Biochemist: The target is a DUF4286 domain-containing protein, with this sequence: MYIYNVTVNIEKSVHDEWLAWMKETHIPDVMSTGMFVSNRILHVMVEEEAGITYSIQYEVKDMETLKLYHEMYAPKLQAEHTEKFKDKFVAFRTILRVEHNHKPE

The starting design is an 85-residue minibinder: SEALREKIEDVIYKVAQKTGVLGEVEMSPGVDLVQVAKTLLRMVRRFARDPKYDDLFDELFAILEAVENEAELDAALSRIDRIVQ

Predicted complex (target, then binder):
Amino acid sequence: MYIYNVTVNIEKSVHDEWLAWMKETHIPDVMSTGMFVSNRILHVMVEEEAGITYSIQYEVKDMETLKLYHEMYAPKLQAEHTEKFKDKFVAFRTILRVEHNHKPE
Amino acid sequence: SEALREKIEDVIYKVAQKTGVLGEVEMSPGVDLVQVAKTLLRMVRRFARDPKYDDLFDELFAILEAVENEAELDAALSRIDRIVQ
Repeated sequence: MYIYNVTVNIEKSVHDEWLAWMKETHIPDVMSTGMFVSNRILHVMVEEEAGITYSIQYEVKDMETLKLYHEMYAPKLQAEHTEKFKDKFVAFRTILRVEHNHKPE
Repeated sequence: SEALREKIEDVIYKVAQKTGVLGEVEMSPGVDLVQVAKTLLRMVRRFARDPKYDDLFDELFAILEAVENEAELDAALSRIDRIVQ
């Protein structure tokens, strides 16, 4: 099990619009591909000189499924984000492997 | 400029790789490149939480903190590139 993590710094001027669009449109579109098991969007509680930082995390069963997502869906979905929020964000994408998931009984 | 944008992407990728982070940069067109470079380095540092890299990151941030314009950014990125080769 892996986490596809997208860290985004979004300009304050469009923050409310971006967060609403992420929750109402973009994340649902990504999830509708069937490639991801779950999602969460997290406000990263750090001091920034500019913008506001979020972590968008998509859980995926294996690296083969994530590769398929990048080949089939990611170009269009990323272009939609870039077109809508042109000049307003920077992102850093990384992959995390889940080494342990402890749930209370 | 486009060349400076590509240089940021290349250098940040090298810093991430040097510090054990598998990651990729995306910048929207038109962003403030000086501010973005600093923001990206902070993002990488948050993933590269091994204390053995603390001195490296302190040096890299000291270089970027002094940058006030794109010409200075270009020079700073060249310095960082040499450090992380």

How does it sit on the target?

Structural biologist: A short binder strand around Glu26 pairs with the target strand running from Phe89 to Arg93, and the following loop meets target Lys86 and Asp87. The binder's second helix lies across the target's sheet, covering its Val90 and Phe92 and reaching its acidic Glu48 and Glu49. Every structure and every effect on binding here is computed, not measured. Each mutant is compared with the reference, the best design so far, initially the starting one.

Biochemist: Is binding better after S28Y+M43W, or not?

Structural biologist: Not. It's predicted to be far worse. In the reference, the binder's loop residue Ser28 hydrogen-bonds to the target backbone from Asp87 to Phe89, while its helix residue Met43 rests against target Thr7, Asn9 and Phe92. The mutant can't be placed reliably. Bulky rings may not fit, but neither swap can be blamed alone.

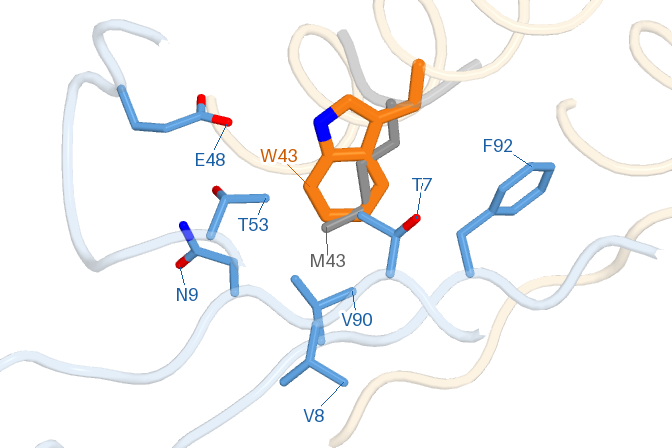
M43W beside target Thr7, Asn9, Val90 and Phe92, with the old side chain gray, the new one orange and target residues blue. Dashes in these pictures mark polar contacts in a single prediction; the text counts only contacts that most of the models share.

Biochemist: Say what M43Y+F47H does to the interaction with the target.

Structural biologist: It loosens the predicted interaction greatly. Binder Phe47, a helical turn beyond Met43, normally covers target Asn5, Phe92, Thr94 and Leu96. Both swaps bring more polar rings to the patch around target Phe92, which might disturb the packing, though there's no dependable pose to inspect.

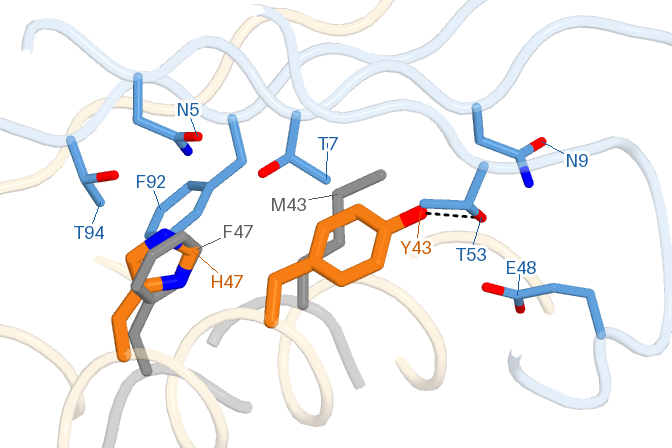
M43Y+F47H with target Asn5, Thr7, Asn9, Phe92 and Thr94.

Biochemist: Tighter or looser binding after M43S?

Structural biologist: Looser, as modelled, and again the placement is uncertain. Serine is probably too short and polar to fill methionine's space among target Thr7, Asn9 and Phe92.

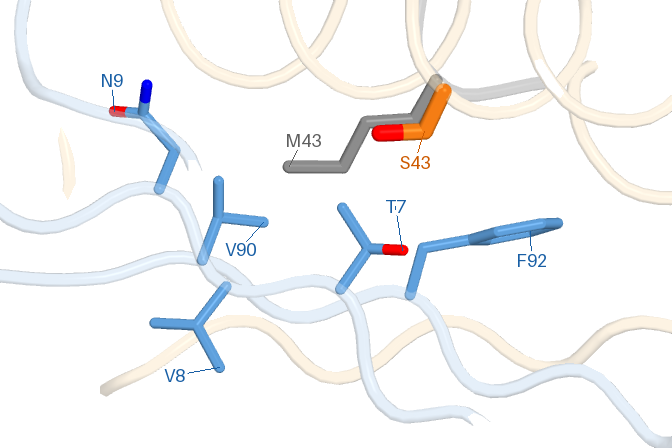
M43S near target Thr7, Asn9 and Phe92.

Biochemist: Is binding better after V21I, or not?

Structural biologist: Not better; the prediction is about unchanged. Either side chain in this binder loop leans on target Phe92, so the extra carbon seems to add little. Binder Ser28 also stops resting against target Asp87. The starting design remains the reference.

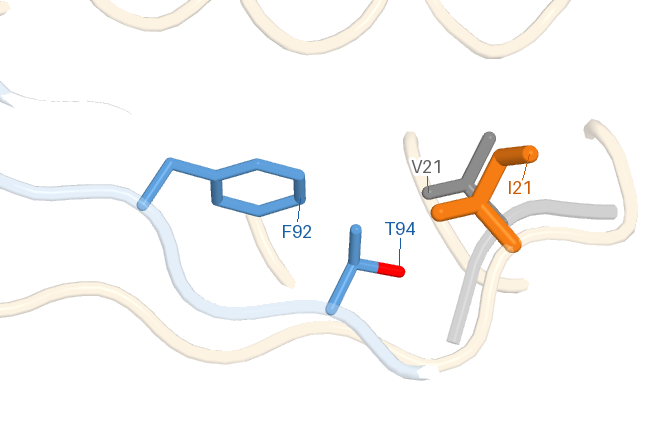
V21I beside target Phe92 and Thr94.

Biochemist: What does G30Y+V31M do to the interaction?

Structural biologist: It's predicted to loosen it. In the binder loop, Gly30 only grazes target Asp87, while Val31 lies against it. The new tyrosine contacts target Lys86 and Asp87, with a backbone hydrogen bond to the latter, and the methionine extends to target Phe89 and Val90. But binder Met27 and Val36 lose target Val90, and binder Ser28 loses target Lys86. The larger residues may simply displace their neighbours.

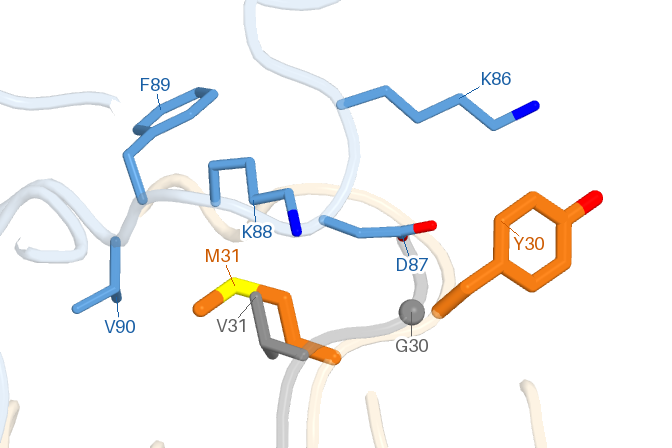
G30Y+V31M along target Lys86 to Val90.

Biochemist: Tighter or looser after R46K?

Structural biologist: Looser, by prediction. Arg46, on the binder's second helix, touches target Val46 and forms a salt bridge with target Glu48. Lysine keeps the charge and the valine contact, but loses the bridge with nothing in return, which may explain the drop.

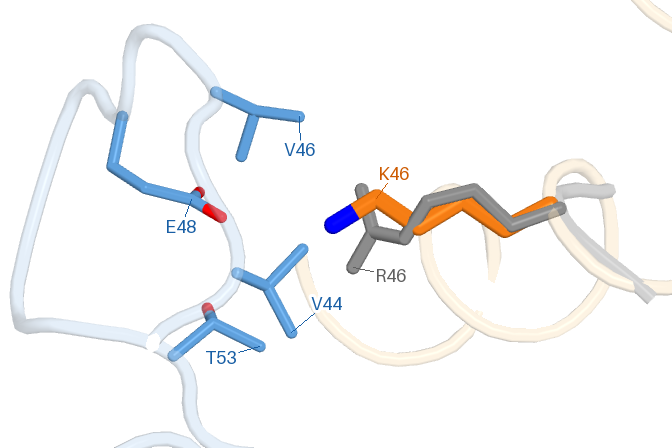
R46K among target Val44, Val46, Glu48 and Thr53.

Biochemist: Is binding better after V25A, or not?

Structural biologist: Better, yes, in the prediction. Val25 on the binder strand presses against target Phe92, whereas alanine hardly reaches it. Binder Ile12 now meets that ring, and binder Leu22 gains a backbone hydrogen bond with target Ile95, although binder Ser28 eases off target Asp87. A smaller side chain may let the binder settle closer. This becomes the reference.

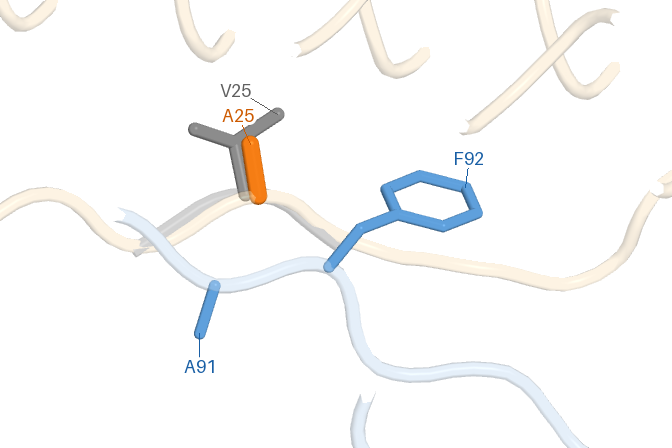
V25A next to target Ala91 and Phe92.

Biochemist: Say what M43A does to the interaction.

Structural biologist: It loosens the modelled interaction a great deal. Binder Met43 spans target Thr7, Val8, Asn9 and Phe92, and alanine retains only Phe92. Binder Leu40 picks up that ring too, while binder Arg46 loses target Val46. I infer that this part of the sheet needs methionine's long, flexible, nonpolar chain.

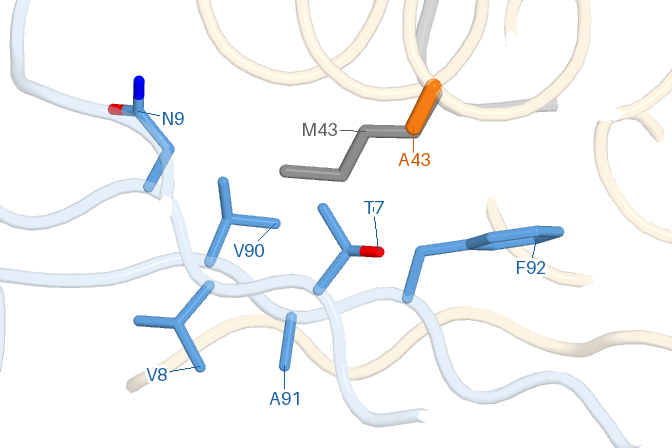
M43A facing target Thr7, Val8, Asn9 and Phe92.

Biochemist: Tighter or looser binding after K38E?

Structural biologist: Tighter, as computed, so the swap joins V25A in the reference. Lys38 on the binder's second helix only brushes target Glu49, and glutamate has no lasting target contact. Elsewhere, binder Val31 and Met43 gain target Val90, and binder Arg46 trades target Val46 for Val44 and loses its bridge to target Glu48. Binder Glu65 also no longer sits near target Glu49. Less repulsion there might help, but any explanation is indirect.

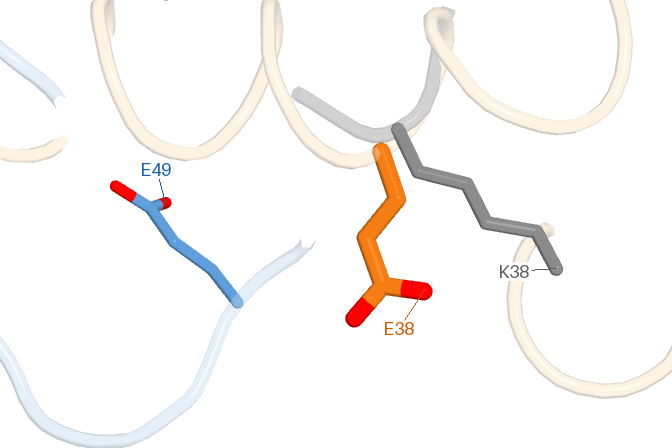
K38E with target Glu49.

Biochemist: Is binding better after L40A, or not?

Structural biologist: No, it's expected to be much worse. Leu40, on the same binder helix, sits against target Val90, which alanine scarcely reaches. Binder Ser28 rearranges its hydrogen bonds, and binder Pro29 leaves target Thr82. Leucine probably both covers a hydrophobic spot and supports the neighbouring loop.

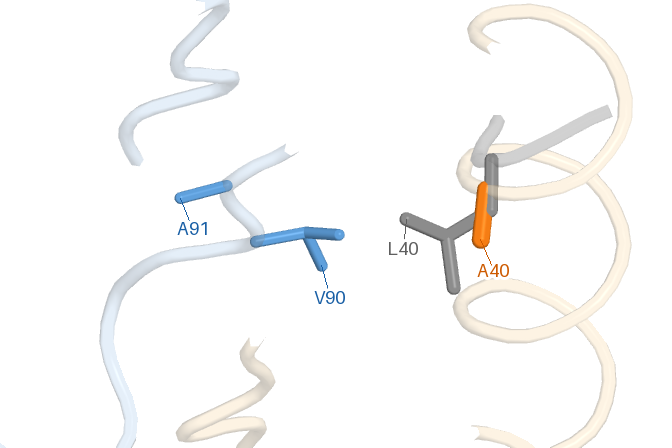
L40A beside target Val90 and Ala91.

Biochemist: What does R46W+F47V do to the interaction?

Structural biologist: Nothing notable; the predicted interaction holds. Tryptophan gives up arginine's salt bridge with target Glu49, keeps target Val44 and adds target Ser55. Valine retains phenylalanine's contacts with target Phe92 and Thr94, but not Asn5 or Leu96. Binder Leu22 also loses a hydrogen bond to target Thr94. Gains and losses may cancel, and the reference stays.

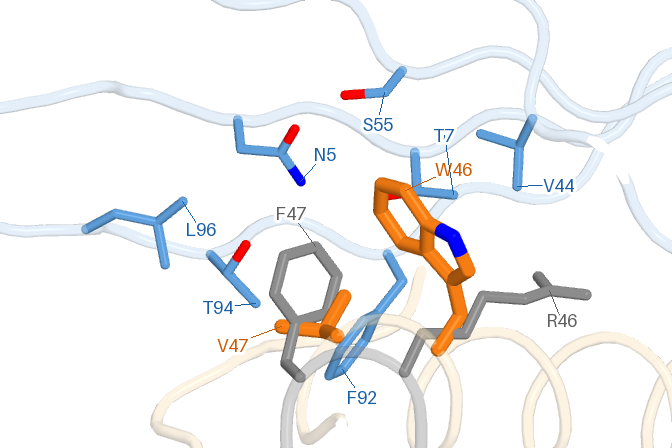
R46W+F47V with target Asn5, Val44, Ser55, Phe92, Thr94 and Leu96.

Biochemist: Tighter or looser after L22I?

Structural biologist: Neither, really, in the prediction. This binder loop residue hydrogen-bonds to target Thr94 through its backbone, which isoleucine can do just as leucine does. The swap isn't kept.

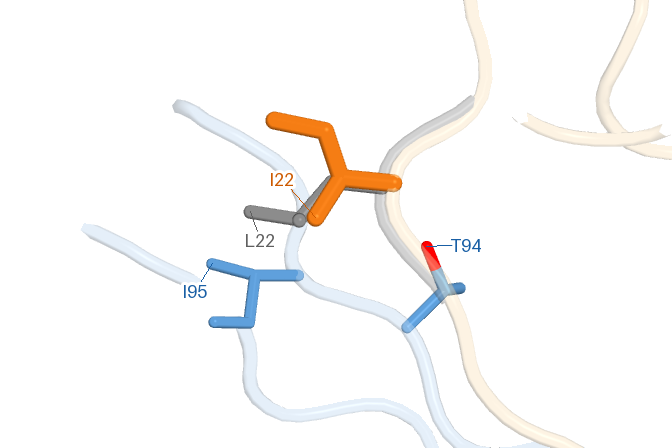
L22I near target Thr94 and Ile95.

Biochemist: Is binding better after E26K+P29N, or not?

Structural biologist: Not. It's computed to be far worse. Glu26 on the binder strand forms a salt bridge with target Arg93, hydrogen-bonds to target Thr82 and lies against target Phe89. Lysine keeps only the backbone pairing with target Ala91. In the binder loop, Pro29 touches target Thr82 and Lys86; asparagine loses both and shifts the backbone bond from target Asp87 to Phe89. Reversing the charge beside an arginine is a plausible cause, but losing the rigid proline could matter too.

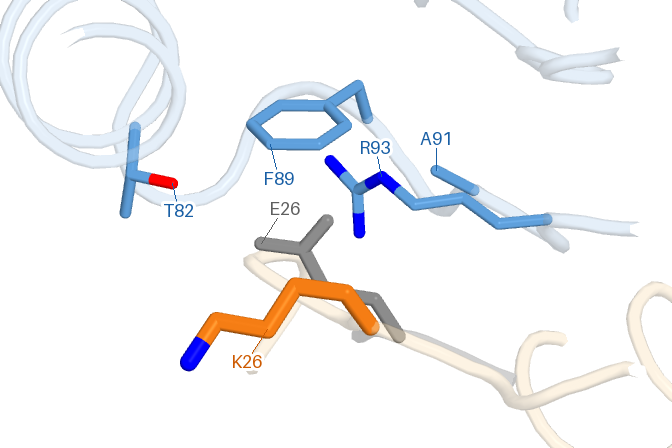
E26K among target Thr82, Phe89, Ala91 and Arg93.

Biochemist: Say what F47E+R49T does to the interaction.

Structural biologist: It tightens the predicted interaction, and both swaps enter the reference. Binder Glu47 gives up the ring's contacts with target Phe92 and Leu96, but stays against target Thr94 and hydrogen-bonds to it and to target Asn5. Those polar sheet residues may prefer a partner that accepts hydrogen bonds, even though binder Leu22 loses its own bond to that threonine. Binder loop position 49 has no persistent target contact either way, yet its contribution can't be separated out.

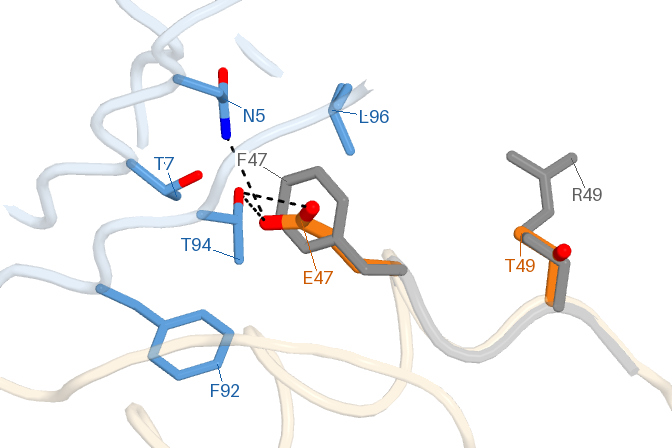
F47E+R49T with target Asn5, Phe92, Thr94 and Leu96.

Biochemist: Tighter or looser binding after M27V+V36A?

Structural biologist: Tighter, as modelled, and this pair is carried forward too. Met27 on the binder strand and Val36 on its second helix both contact target Val90; their smaller replacements only skim it. Binder Thr39 now reaches that valine as binder Val31 leaves it, and the binder loop loses contacts with target Thr82 and Lys88. Relief of crowding is possible, but the contacts alone don't explain the gain.

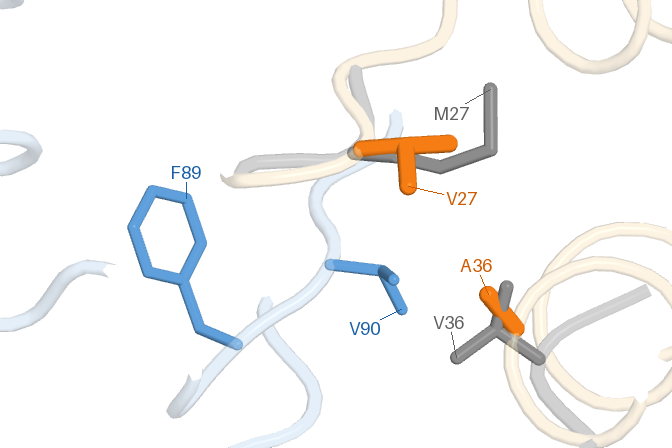
M27V+V36A around target Phe89 and Val90.

Biochemist: Is binding better after E24I+V31K, or not?

Structural biologist: Not better; it's predicted to be much the same, so the reference stands. Binder position 24 pairs with target Arg93 through the backbone with either side chain. Binder Lys31 keeps valine's contact with target Asp87, adds target Phe89 and Val90, and forms a salt bridge with target Glu11. Binder Val27 gains target Val90 as well. However, binder Leu22 loses target Ile95, and binder Glu47 loses its bond to target Asn5, perhaps offsetting the additions.

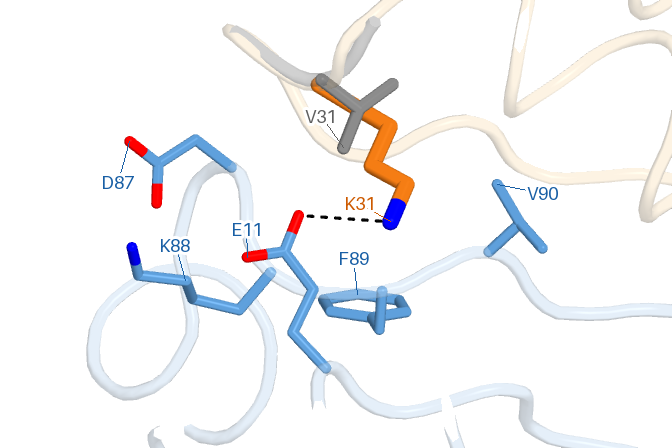
V31K near target Glu11, Asp87, Phe89 and Val90.

Biochemist: Which design comes out best overall?

Structural biologist: The one carrying V25A+M27V+V36A+K38E+F47E+R49T. It's predicted to bind far better than the start, with a confidently modelled interface. Its sequence is: SEALREKIEDVIYKVAQKTGVLGEAEVSPGVDLVQAAETLLRMVRREATDPKYDDLFDELFAILEAVENEAELDAALSRIDRIVQ

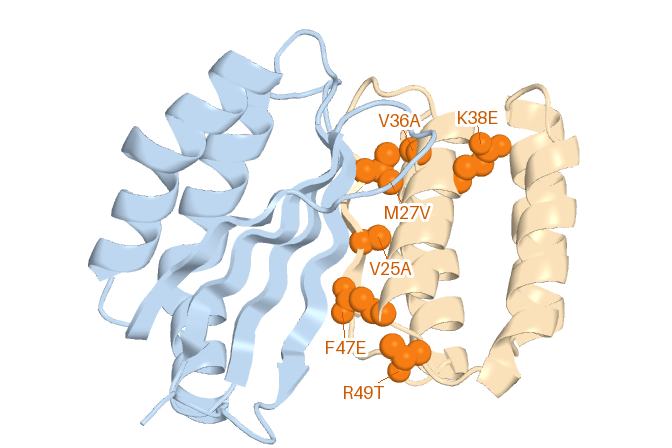
The whole final complex, with the target pale blue, the binder pale orange and side chains that differ from the start as orange spheres.

Biochemist: So what does this target want from a binder?

Structural biologist: The predictions favor a strand paired with the target's Phe89 to Arg93 stretch, and nonpolar cover over its Val90 and Phe92. On the binder helix, the clearest needs are leucine at 40 and a long, flexible methionine at 43. Around them, the favored design offers polar partners: Glu26 for target Arg93 and Thr82, Ser28 for the target backbone, and Glu47 for target Asn5 and Thr94, although the evidence for those comes from paired swaps. At binder position 46, near the target's acidic loop, arginine is preferred to lysine, while tryptophan is tolerated alongside F47V.

Smaller side chains are favored at binder position 25, and at 27 and 36 together, as is glutamate over lysine at 38. The predictions argue against trimming binder Leu40 or Met43, and against the combinations that put rings at 43, enlarge 30 and 31 together, or reverse the charge at 26 while removing Pro29. Added contacts are no guarantee of better predicted binding, since they can come at a neighbour's expense.